This site on the bacterial small ribosomal subunit protein uS17 is crowded with arginines. Each presents a positive charge at the end of a long, flexible, partly nonpolar side chain, so a binder faces a problem of both charge and shape. The binder here is an antibody Fv. All the structures and binding outcomes below are computed, and none is measured.

Target: MATKAEVTGVVVSSKMEKSVVVAVQRQVRHPLYGKIQRRTSRFVAHNTVDDIKVGDRVSLAETRPLSRRKRWVVTRVIERAK

Starting Fv: VH: QVQLQESGPGLVKPSETLSLTCTVSGGSIIGRYISAGWIRQPPGKGLEWIGSIYDAENAEYNPSLKSRVTISVDTSKNQFSLKMNSMTAADTAVYYCAREKQYIDADGIVLPSVIFAYWGQGTLVTVSS VL: QSALTQPPSVSGAPGQRVAISCTGSSANIGGGNDVHWYQQLPRTAPKLLIYGNDKRPSGVPDRFSGSQSGTSASLVITGLQPEDEADYFCQSVDLDLDADVFGTGTKVTVL

A model of the two together, with the target as the first chain:
């Protein structure tokens, strides 16, 4: 399958069972002027990685619908919080 | 072209159960980025999300209504339904069904917000003795 | 109960500009959740007007525009026309409630 979207972000919440909220910075083109802007969005992701913590930098991949809003899964921890 | 049509009784007695059906034509109810749901609007007031169904076995509900609401789908008839128990006068409203899309940005990134892209005409349900 | 707050009404003469605010919190708009807007003409169902903060579906005139900043979003109608008289609702997701939330609604009156 050709397109498998992957993004990186920082865990901002890990209180839910098997889920994390991840802040992902995206570059968004202004629709009229074409200027690139940075925007941070929160994603809900499925997580099976042990000891994931707020501040960890993670990679996410799109997955089949796990809930109405949970469409991402943590694939790996890129860098642990200090 | 996706079209939705609500059907069901327009009058419900207090404490009874509301049962509505939405028939969808021109598209599916459920898909990778497609779901369906119910929204209500009391006369002269705003919109309240009731709940949505995103696969054949699973629905999600507004926490304020969750204890008395059930949404189900019959994919063979391309229909989905709403049951709401213990109706009161406060539940008098126009009930809309809607077909939902996940918001996907220009880069193909699926985001957590949902767009209510197609709406039925709405059906007024009055709760009165 | 975290409805998004909108002014109850705004008005303008034909040709003028009106703006409708939609104010939320860090749990919804302020968390980076995109805002969608719906137009509800009298005695009709809502219709998608703006999605993803600032994008117009096919068939929506370019006099309608949207933006988002901080915990708020805005819908702007330029060149106001009589057929724009309607109720307008914003919508987002509230991740703390795990629920879709709508704005309180704004009636636009064309003078």
């Amino acid at each position: 399958m050709a397109t498998k979207a992957e993004v990186t972000g920082v865990v901002v919440s890990s209180k839910m069972e098997k889920s994390v909220v991840v802040a992902v910075q995206r570059q968004v083109r202004h629709p009229l002027y074409g200027k690139i802007q940075r925007r941070t969005s929160r994603f809900v992701a499925h997580n099976t990685v042990d000891d994931i913590k707020v501040g960890d930098r993670v990679s996410l991949a799109e997955t089949r619908p796990l809930s109405r809003r949970k469409r991402w899964v943590v694939t790996r921890v890129i860098e642990r919080a200090k | 072209q996706v079209q939705l049509q609500e059907s069901g009784p327009g009058l419900v007695k207090p404490s009874e159960t509301l049962s509505l059906t939405c028939t969808v034509s021109g598209g599916s109810i459920i898909g990778r980025y497609i779901s369906a749901g119910w929204i209500r609007q009391p006369p002269g007031k705003g919109l309240e999300w009731i709940g949505s169904i995103y696969d054949a076995e699973n629905a999600e509900y507004n926490p304020s209504l969750k204890s008395r609401v059930t949404i189900s789908v019959d994919t063979s008839k391309n229909q989905f339904s709403l049951k709401m128990n213990s109706m009161t006068a406060a539940d008098t409203a126009v009930y809309y069904c809607a077909r939902e899309k996940q918001y996907i940005d220009a880069d193909g990134i699926v985001l957590p917000s949902v767009i209510f892209a197609y709406w039925g005409q709405g059906t007024l349900v009055t709760v009165s003795s | 109960q975290s409805a998004l707050t909108q002014p109850p009404s705004v008005s303008g003469a034909p040709g003028q500009r009106v703006a409708i605010s939609c104010t939320g919190s860090s749990a919804n708009i302020g968390g980076g959740n995109d805002v969608h807007w719906y137009q509800q003409l009298p005695r009709t169902a809502p219709k998608l007007l703006i999605y993803g903060n600032d994008k117009r579906p096919s068939g929506v005139p370019d006099r309608f525009s949207g933006s988002q900043s901080g915990t708020s979003a805005s819908l702007v109608i330029t060149g106001l026309q009589p057929e724009d008289e309607a109720d307008y609702f914003c919508q987002s997701v509230d991740l703390d409630l795990d629920a879709d939330v709508f704005g309180t609604g704004t009636k636009v009156t064309v003078l």

H: and L: mark the binder's heavy and light chains, and unprefixed residues belong to the target. Numbering runs sequentially along each chain, without an antibody scheme.

## Variant 1

H:Tyr54→Gln comes with L:Asp100→Gly. The tyrosine rests against Ser67 and Arg68, while the aspartate forms salt bridges with Arg68 and Arg69. With both changes present, the binder's hold is predicted to loosen sharply, so the starting design remains the current lead. No reliable pose emerges, and either loss could be responsible.

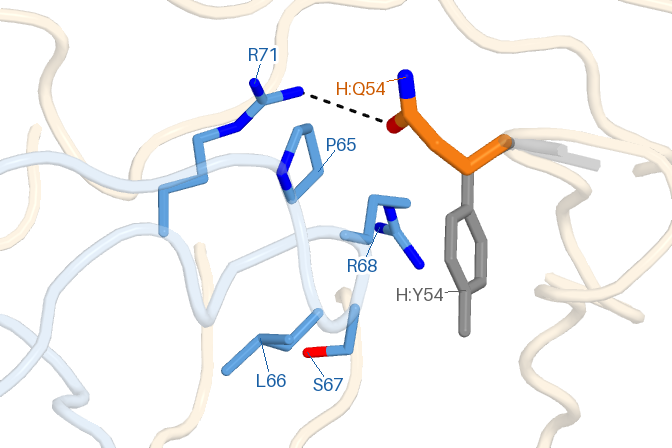
H:Tyr54→Gln beside Ser67 and Arg68, with the old side chain gray, the new one orange and target residues blue. Only one of the repeated predictions is pictured each time, with dashes for its possible hydrogen bonds; the text goes by what most predictions agree on, which may be fewer bonds.

## Variant 2

H:Pro112→Asp replaces a proline lying against Arg69, and L:Asn33→Arg replaces a residue that only grazes Arg39 and Arg42. This variant is expected to associate less readily than the current lead. Its placement is uncertain, so contacts cannot explain why.

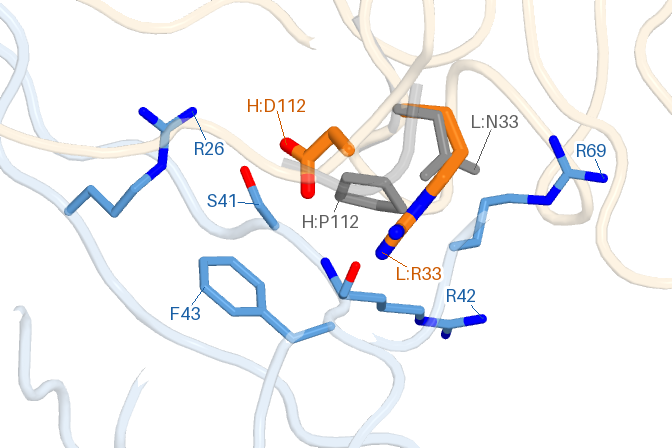
H:Pro112→Asp and L:Asn33→Arg, overlaid on the earlier pose near Arg42, Phe43 and Arg69.

## Variant 3

L:Asn53→Asp alters a CDR-L2 residue that just brushes Arg39. The model expects binding to rise, and this becomes the current lead. The aspartate forms a salt bridge with Arg39, probably helping by adding a complementary charge with little change in shape. Nearby, L:Gly31 and L:Gly32 gain backbone hydrogen bonds to Arg42 and Ser41 respectively, and L:Asp34 pairs with Arg26.

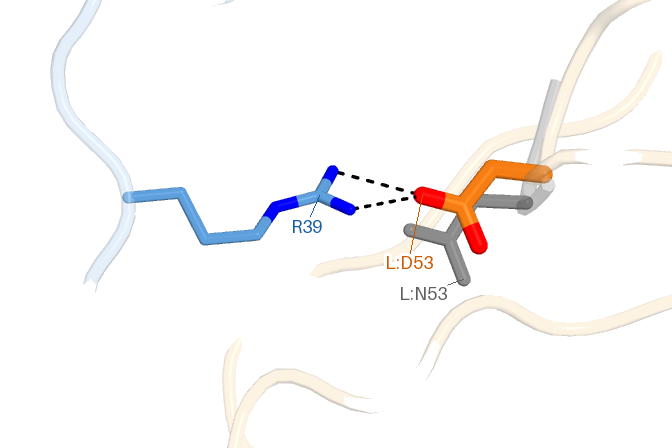
L:Asn53→Asp next to Arg39.

## Variant 4

H:Tyr33→Phe removes the hydroxyl from a CDR-H1 residue that hydrogen-bonds to Glu62. Built from the current lead, it is predicted to be much the weaker binder. The remaining ring makes only glancing contact with Glu62 and Arg71, suggesting that the hydrogen bond matters.

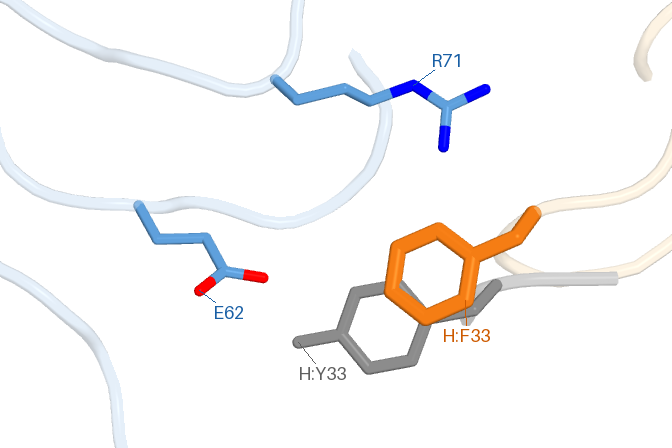
H:Tyr33→Phe with Glu62 and Arg71.

## Variant 5

H:Ala56→Ser changes a residue with no consistent target contact, while H:Gln102→Leu replaces one that leans on Arg71 and hydrogen-bonds to it. With the pair in place, the modelled hold tightens, and both are carried forward. The serine still has no stable contact, and the leucine keeps only the packing. H:Pro112 gains contact with Phe43 and a backbone hydrogen bond to Arg69. Leucine may suit the nonpolar stem of Arg71, but neither change can be credited alone.

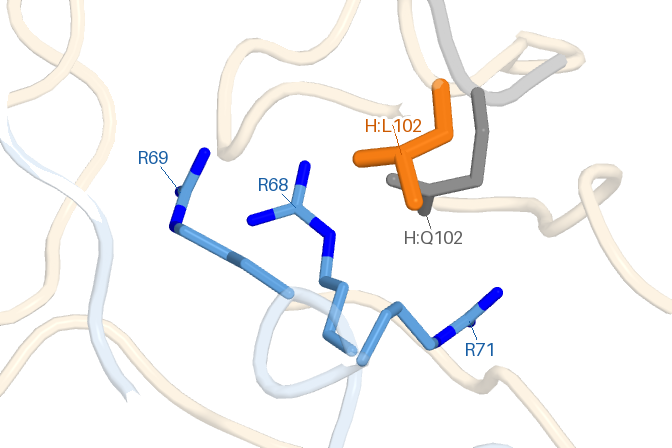
H:Gln102→Leu with Arg68, Arg69 and Arg71.

## Variant 6

L:Asp100→Arg reverses the charge that pairs with Arg68 and Arg69. The variant is predicted to associate far less readily than the current lead. There is no dependable structure, but placing an arginine beside two others likely turns attraction into repulsion.

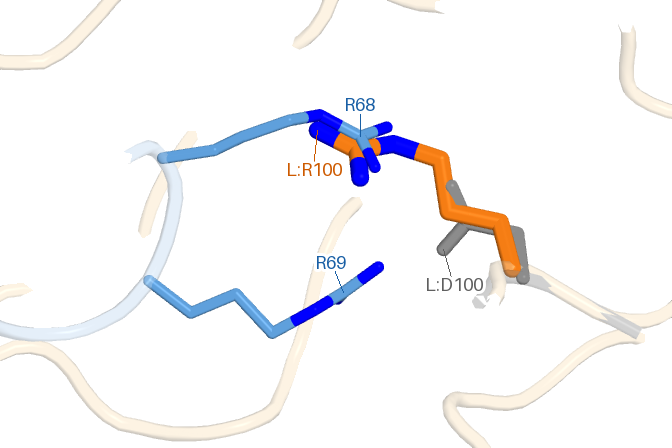
L:Asp100→Arg, overlaid on the earlier pose beside Arg68 and Arg69.

## Variant 7

H:Arg32→Lys is combined with H:Tyr54→Asp. The arginine forms a salt bridge with Glu62 and hydrogen-bonds to the Thr63 backbone, while its own backbone bonds to Arg71. The tyrosine lies against Ser67 and Arg68. The model expects binding to fall steeply.

The lysine makes no lasting contact despite keeping the charge, perhaps because it lacks arginine's reach and spread of hydrogen-bond donors. The aspartate retains the packing and bonds to the Arg68 backbone. Elsewhere, H:Asp55 pairs with Arg71, but H:Val110 loses its packing against Glu62 and Trp72. The two changes' effects cannot be separated.

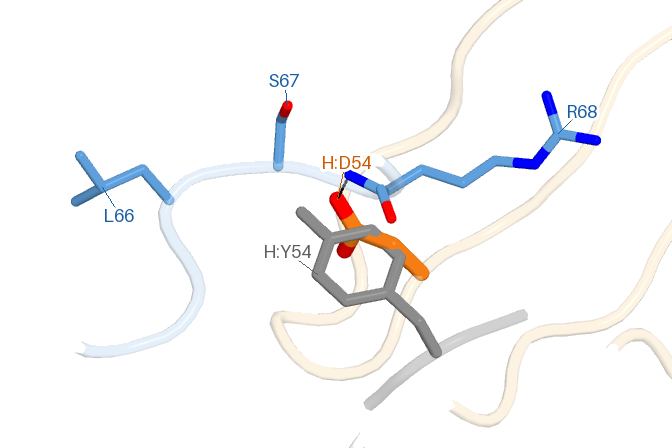
H:Tyr54→Asp with Leu66, Ser67 and Arg68.

## Variant 8

L:Asp53→Asn and L:Asp100→Asn neutralize two acids, the first paired with Arg39 and the second with Arg68 and Arg69. Against the current lead, this is computed to be a far weaker binder. No trustworthy pose results. The first change undoes an earlier gain, so the second's share is unclear, though lost charge plausibly matters at both.

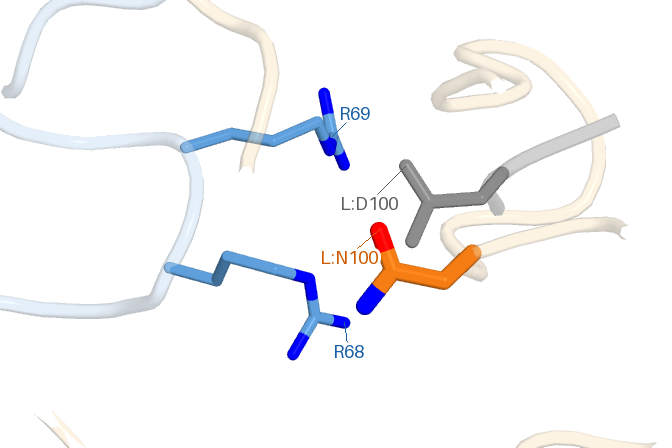
L:Asp100→Asn beside Arg68 and Arg69.

## Variant 9

H:Leu111→Phe enlarges a CDR-H3 residue touching Arg26 and Phe43. With it present, the predicted hold stays about the same, and the current lead keeps leucine. The ring also reaches Ser41, while H:Pro112 loses contact with Phe43, so gain and loss may cancel.

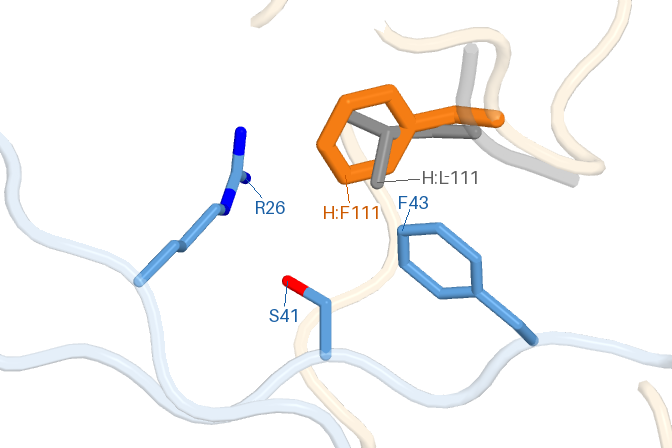
H:Leu111→Phe with Arg26, Ser41 and Phe43.

## Variant 10

L:Asp34→Pro replaces a CDR-L1 acid that forms salt bridges with Arg26 and Arg39. The variant is expected to associate more readily, and becomes the current lead. The proline has no persistent target contact, but neighboring L:Asn33 now hydrogen-bonds to the Arg42 backbone. Proline may stabilize a useful loop shape, although the contacts alone do not explain why this outweighs the lost salt bridges.

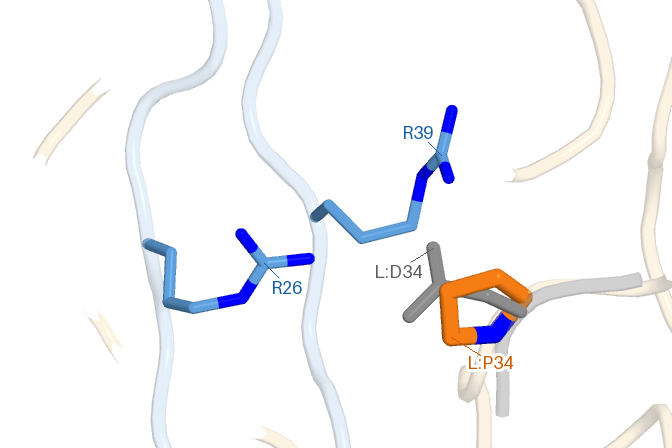
L:Asp34→Pro with Arg26 and Arg39.

## Variant 11

H:Ser52→Asp puts an acid where serine touches and hydrogen-bonds to Arg68. Here the model expects binding to fall. A salt bridge to Arg68 does form, but H:Pro112 loses its backbone bond to Arg69. Arg68 already pairs with H:Glu100 and L:Asp100, so another acid may crowd like charges and cost more to desolvate than it returns.

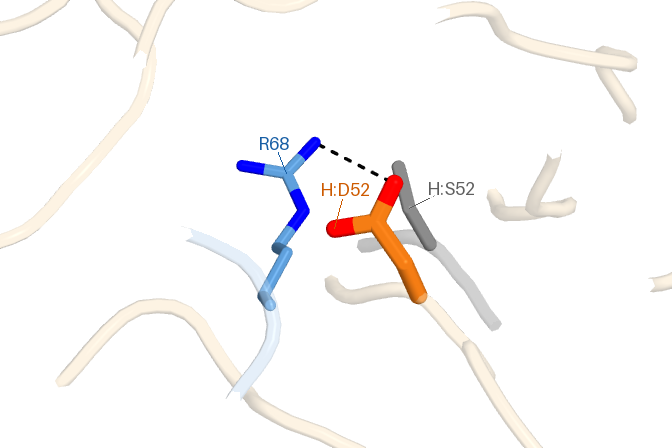
H:Ser52→Asp next to Arg68.

## Variant 12

H:Tyr33→Ser swaps the tyrosine bonded to Glu62 for a much shorter hydroxyl-bearing residue. It is predicted to bind more weakly than the current lead. The serine merely skims Arg71 and is apparently too short to reach Glu62. Contacts shift along CDR-H3, and H:Arg32 loses its bond to Thr63. Together with the phenylalanine result, this suggests the position needs both hydroxyl and reach.

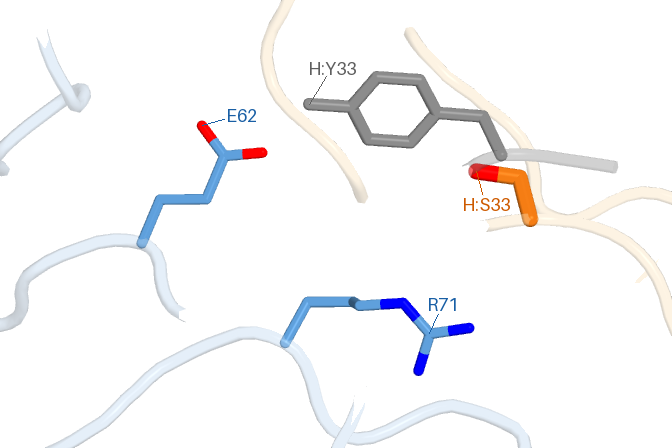
H:Tyr33→Ser with Glu62 and Arg71.

## Variant 13

H:Glu100→Pro replaces a CDR-H3 acid paired with Arg68. Once proline is there, the modelled hold loosens greatly. The complex cannot be placed with confidence, and the cause could be lost charge, a distorted loop or both.

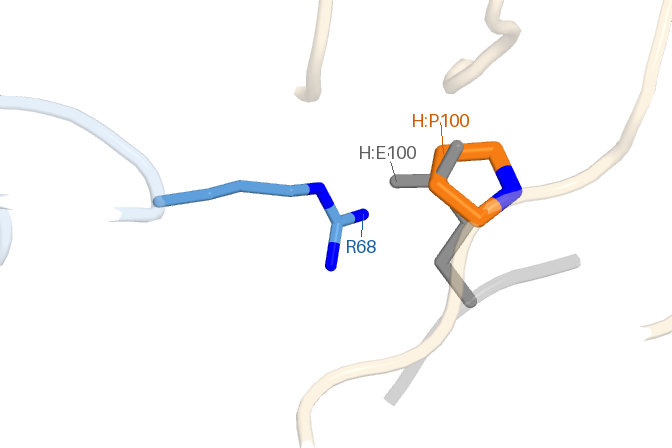
H:Glu100→Pro beside Arg68.

## Variant 14

L:Leu95→Ile moves the branch point of a side chain resting on Arg42 and Val44. The variant is predicted to associate about as readily as the current lead, and is not kept. Isoleucine touches Val21 instead, and H:Pro112 loses its backbone bond to Arg69. One nonpolar contact seems able to substitute for another here.

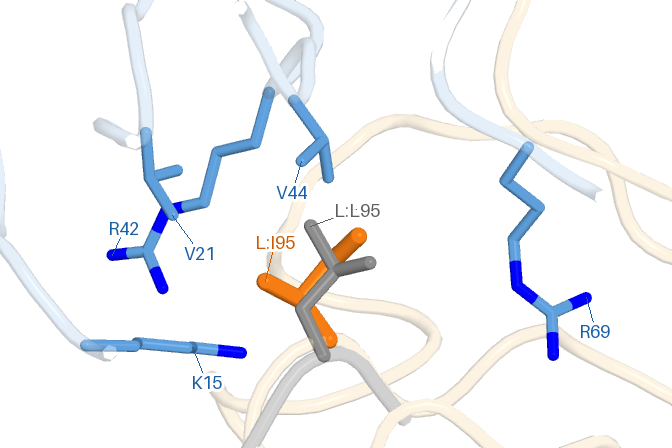
L:Leu95→Ile with Val21, Arg42 and Val44.

## Variant 15

H:Pro112→Met comes with L:Gly32→Leu. The proline contacts Phe43 and Arg69, with a backbone bond to the latter, and the glycine backbone bonds to Ser41. The model expects a large fall in binding. No clear pose is available. Both original residues have unusual backbone preferences, so either replacement might reshape its loop.

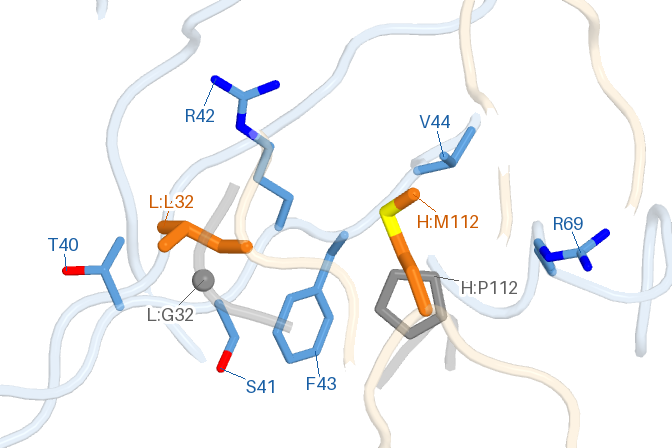
H:Pro112→Met and L:Gly32→Leu with Ser41, Phe43 and Arg69.

## Variant 16

H:Leu102→Trp puts a bulky ring where leucine meets Arg71. Compared with the current lead, it is a much weaker binder in the prediction. Tryptophan touches Pro65 as well as Arg71, and H:Tyr54 gains contacts with Leu66. However, H:Arg32 loses its hydrogen bonds to Thr63 and Arg71, and H:Pro112 loses its bond to Arg69. The extra bulk probably pushes these neighbors out of alignment.

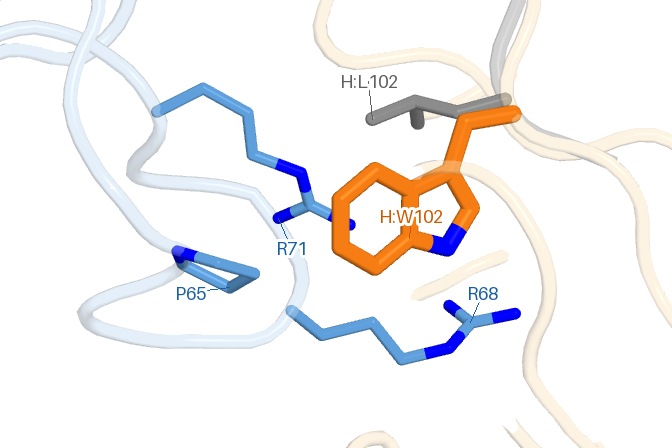
H:Leu102→Trp with Pro65, Arg68 and Arg71.

## What the predictions favor

The best design is variant 10, which carries H:Ala56→Ser, H:Gln102→Leu, L:Asp34→Pro and L:Asn53→Asp. It is predicted to bind far better than the start, with a confidently modelled interface.

Final Fv: VH: QVQLQESGPGLVKPSETLSLTCTVSGGSIIGRYISAGWIRQPPGKGLEWIGSIYDSENAEYNPSLKSRVTISVDTSKNQFSLKMNSMTAADTAVYYCAREKLYIDADGIVLPSVIFAYWGQGTLVTVSS VL: QSALTQPPSVSGAPGQRVAISCTGSSANIGGGNPVHWYQQLPRTAPKLLIYGDDKRPSGVPDRFSGSQSGTSASLVITGLQPEDEADYFCQSVDLDLDADVFGTGTKVTVL

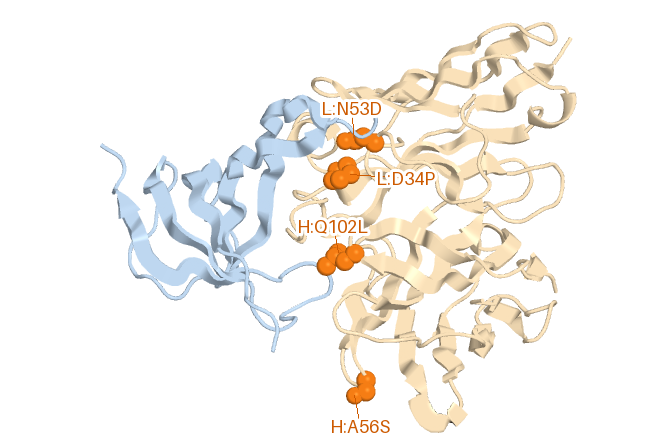
The final complex, with the target pale blue, the binder pale orange and side chains that differ from the start as orange spheres.

The predictions favor acids in specific places: H:Glu100 and L:Asp100 at the loop bearing Arg68 and Arg69, and L:Asp53 at Arg39. The target's Glu62 is best met by long hydrogen-bond donors, namely H:Tyr33 and, less certainly, H:Arg32.

Nonpolar CDR-H3 residues from H:Ile109 to H:Pro112 cover Phe43 and Trp72, and a medium-sized side chain such as H:Leu102 suits Arg71. Conservative hydrophobic swaps are tolerated at H:Leu111 and L:Leu95. CDR-L1 engages Ser41 and Arg42 through hydrogen bonds involving the backbone, with L:Pro34 preferred over the original acid.

The predictions argue against reversing the charge of L:Asp100, shortening H:Tyr33 or removing its hydroxyl, putting tryptophan at H:Leu102, and adding an acid at H:Ser52. Even on this basic surface, an extra salt bridge does not guarantee better predicted binding.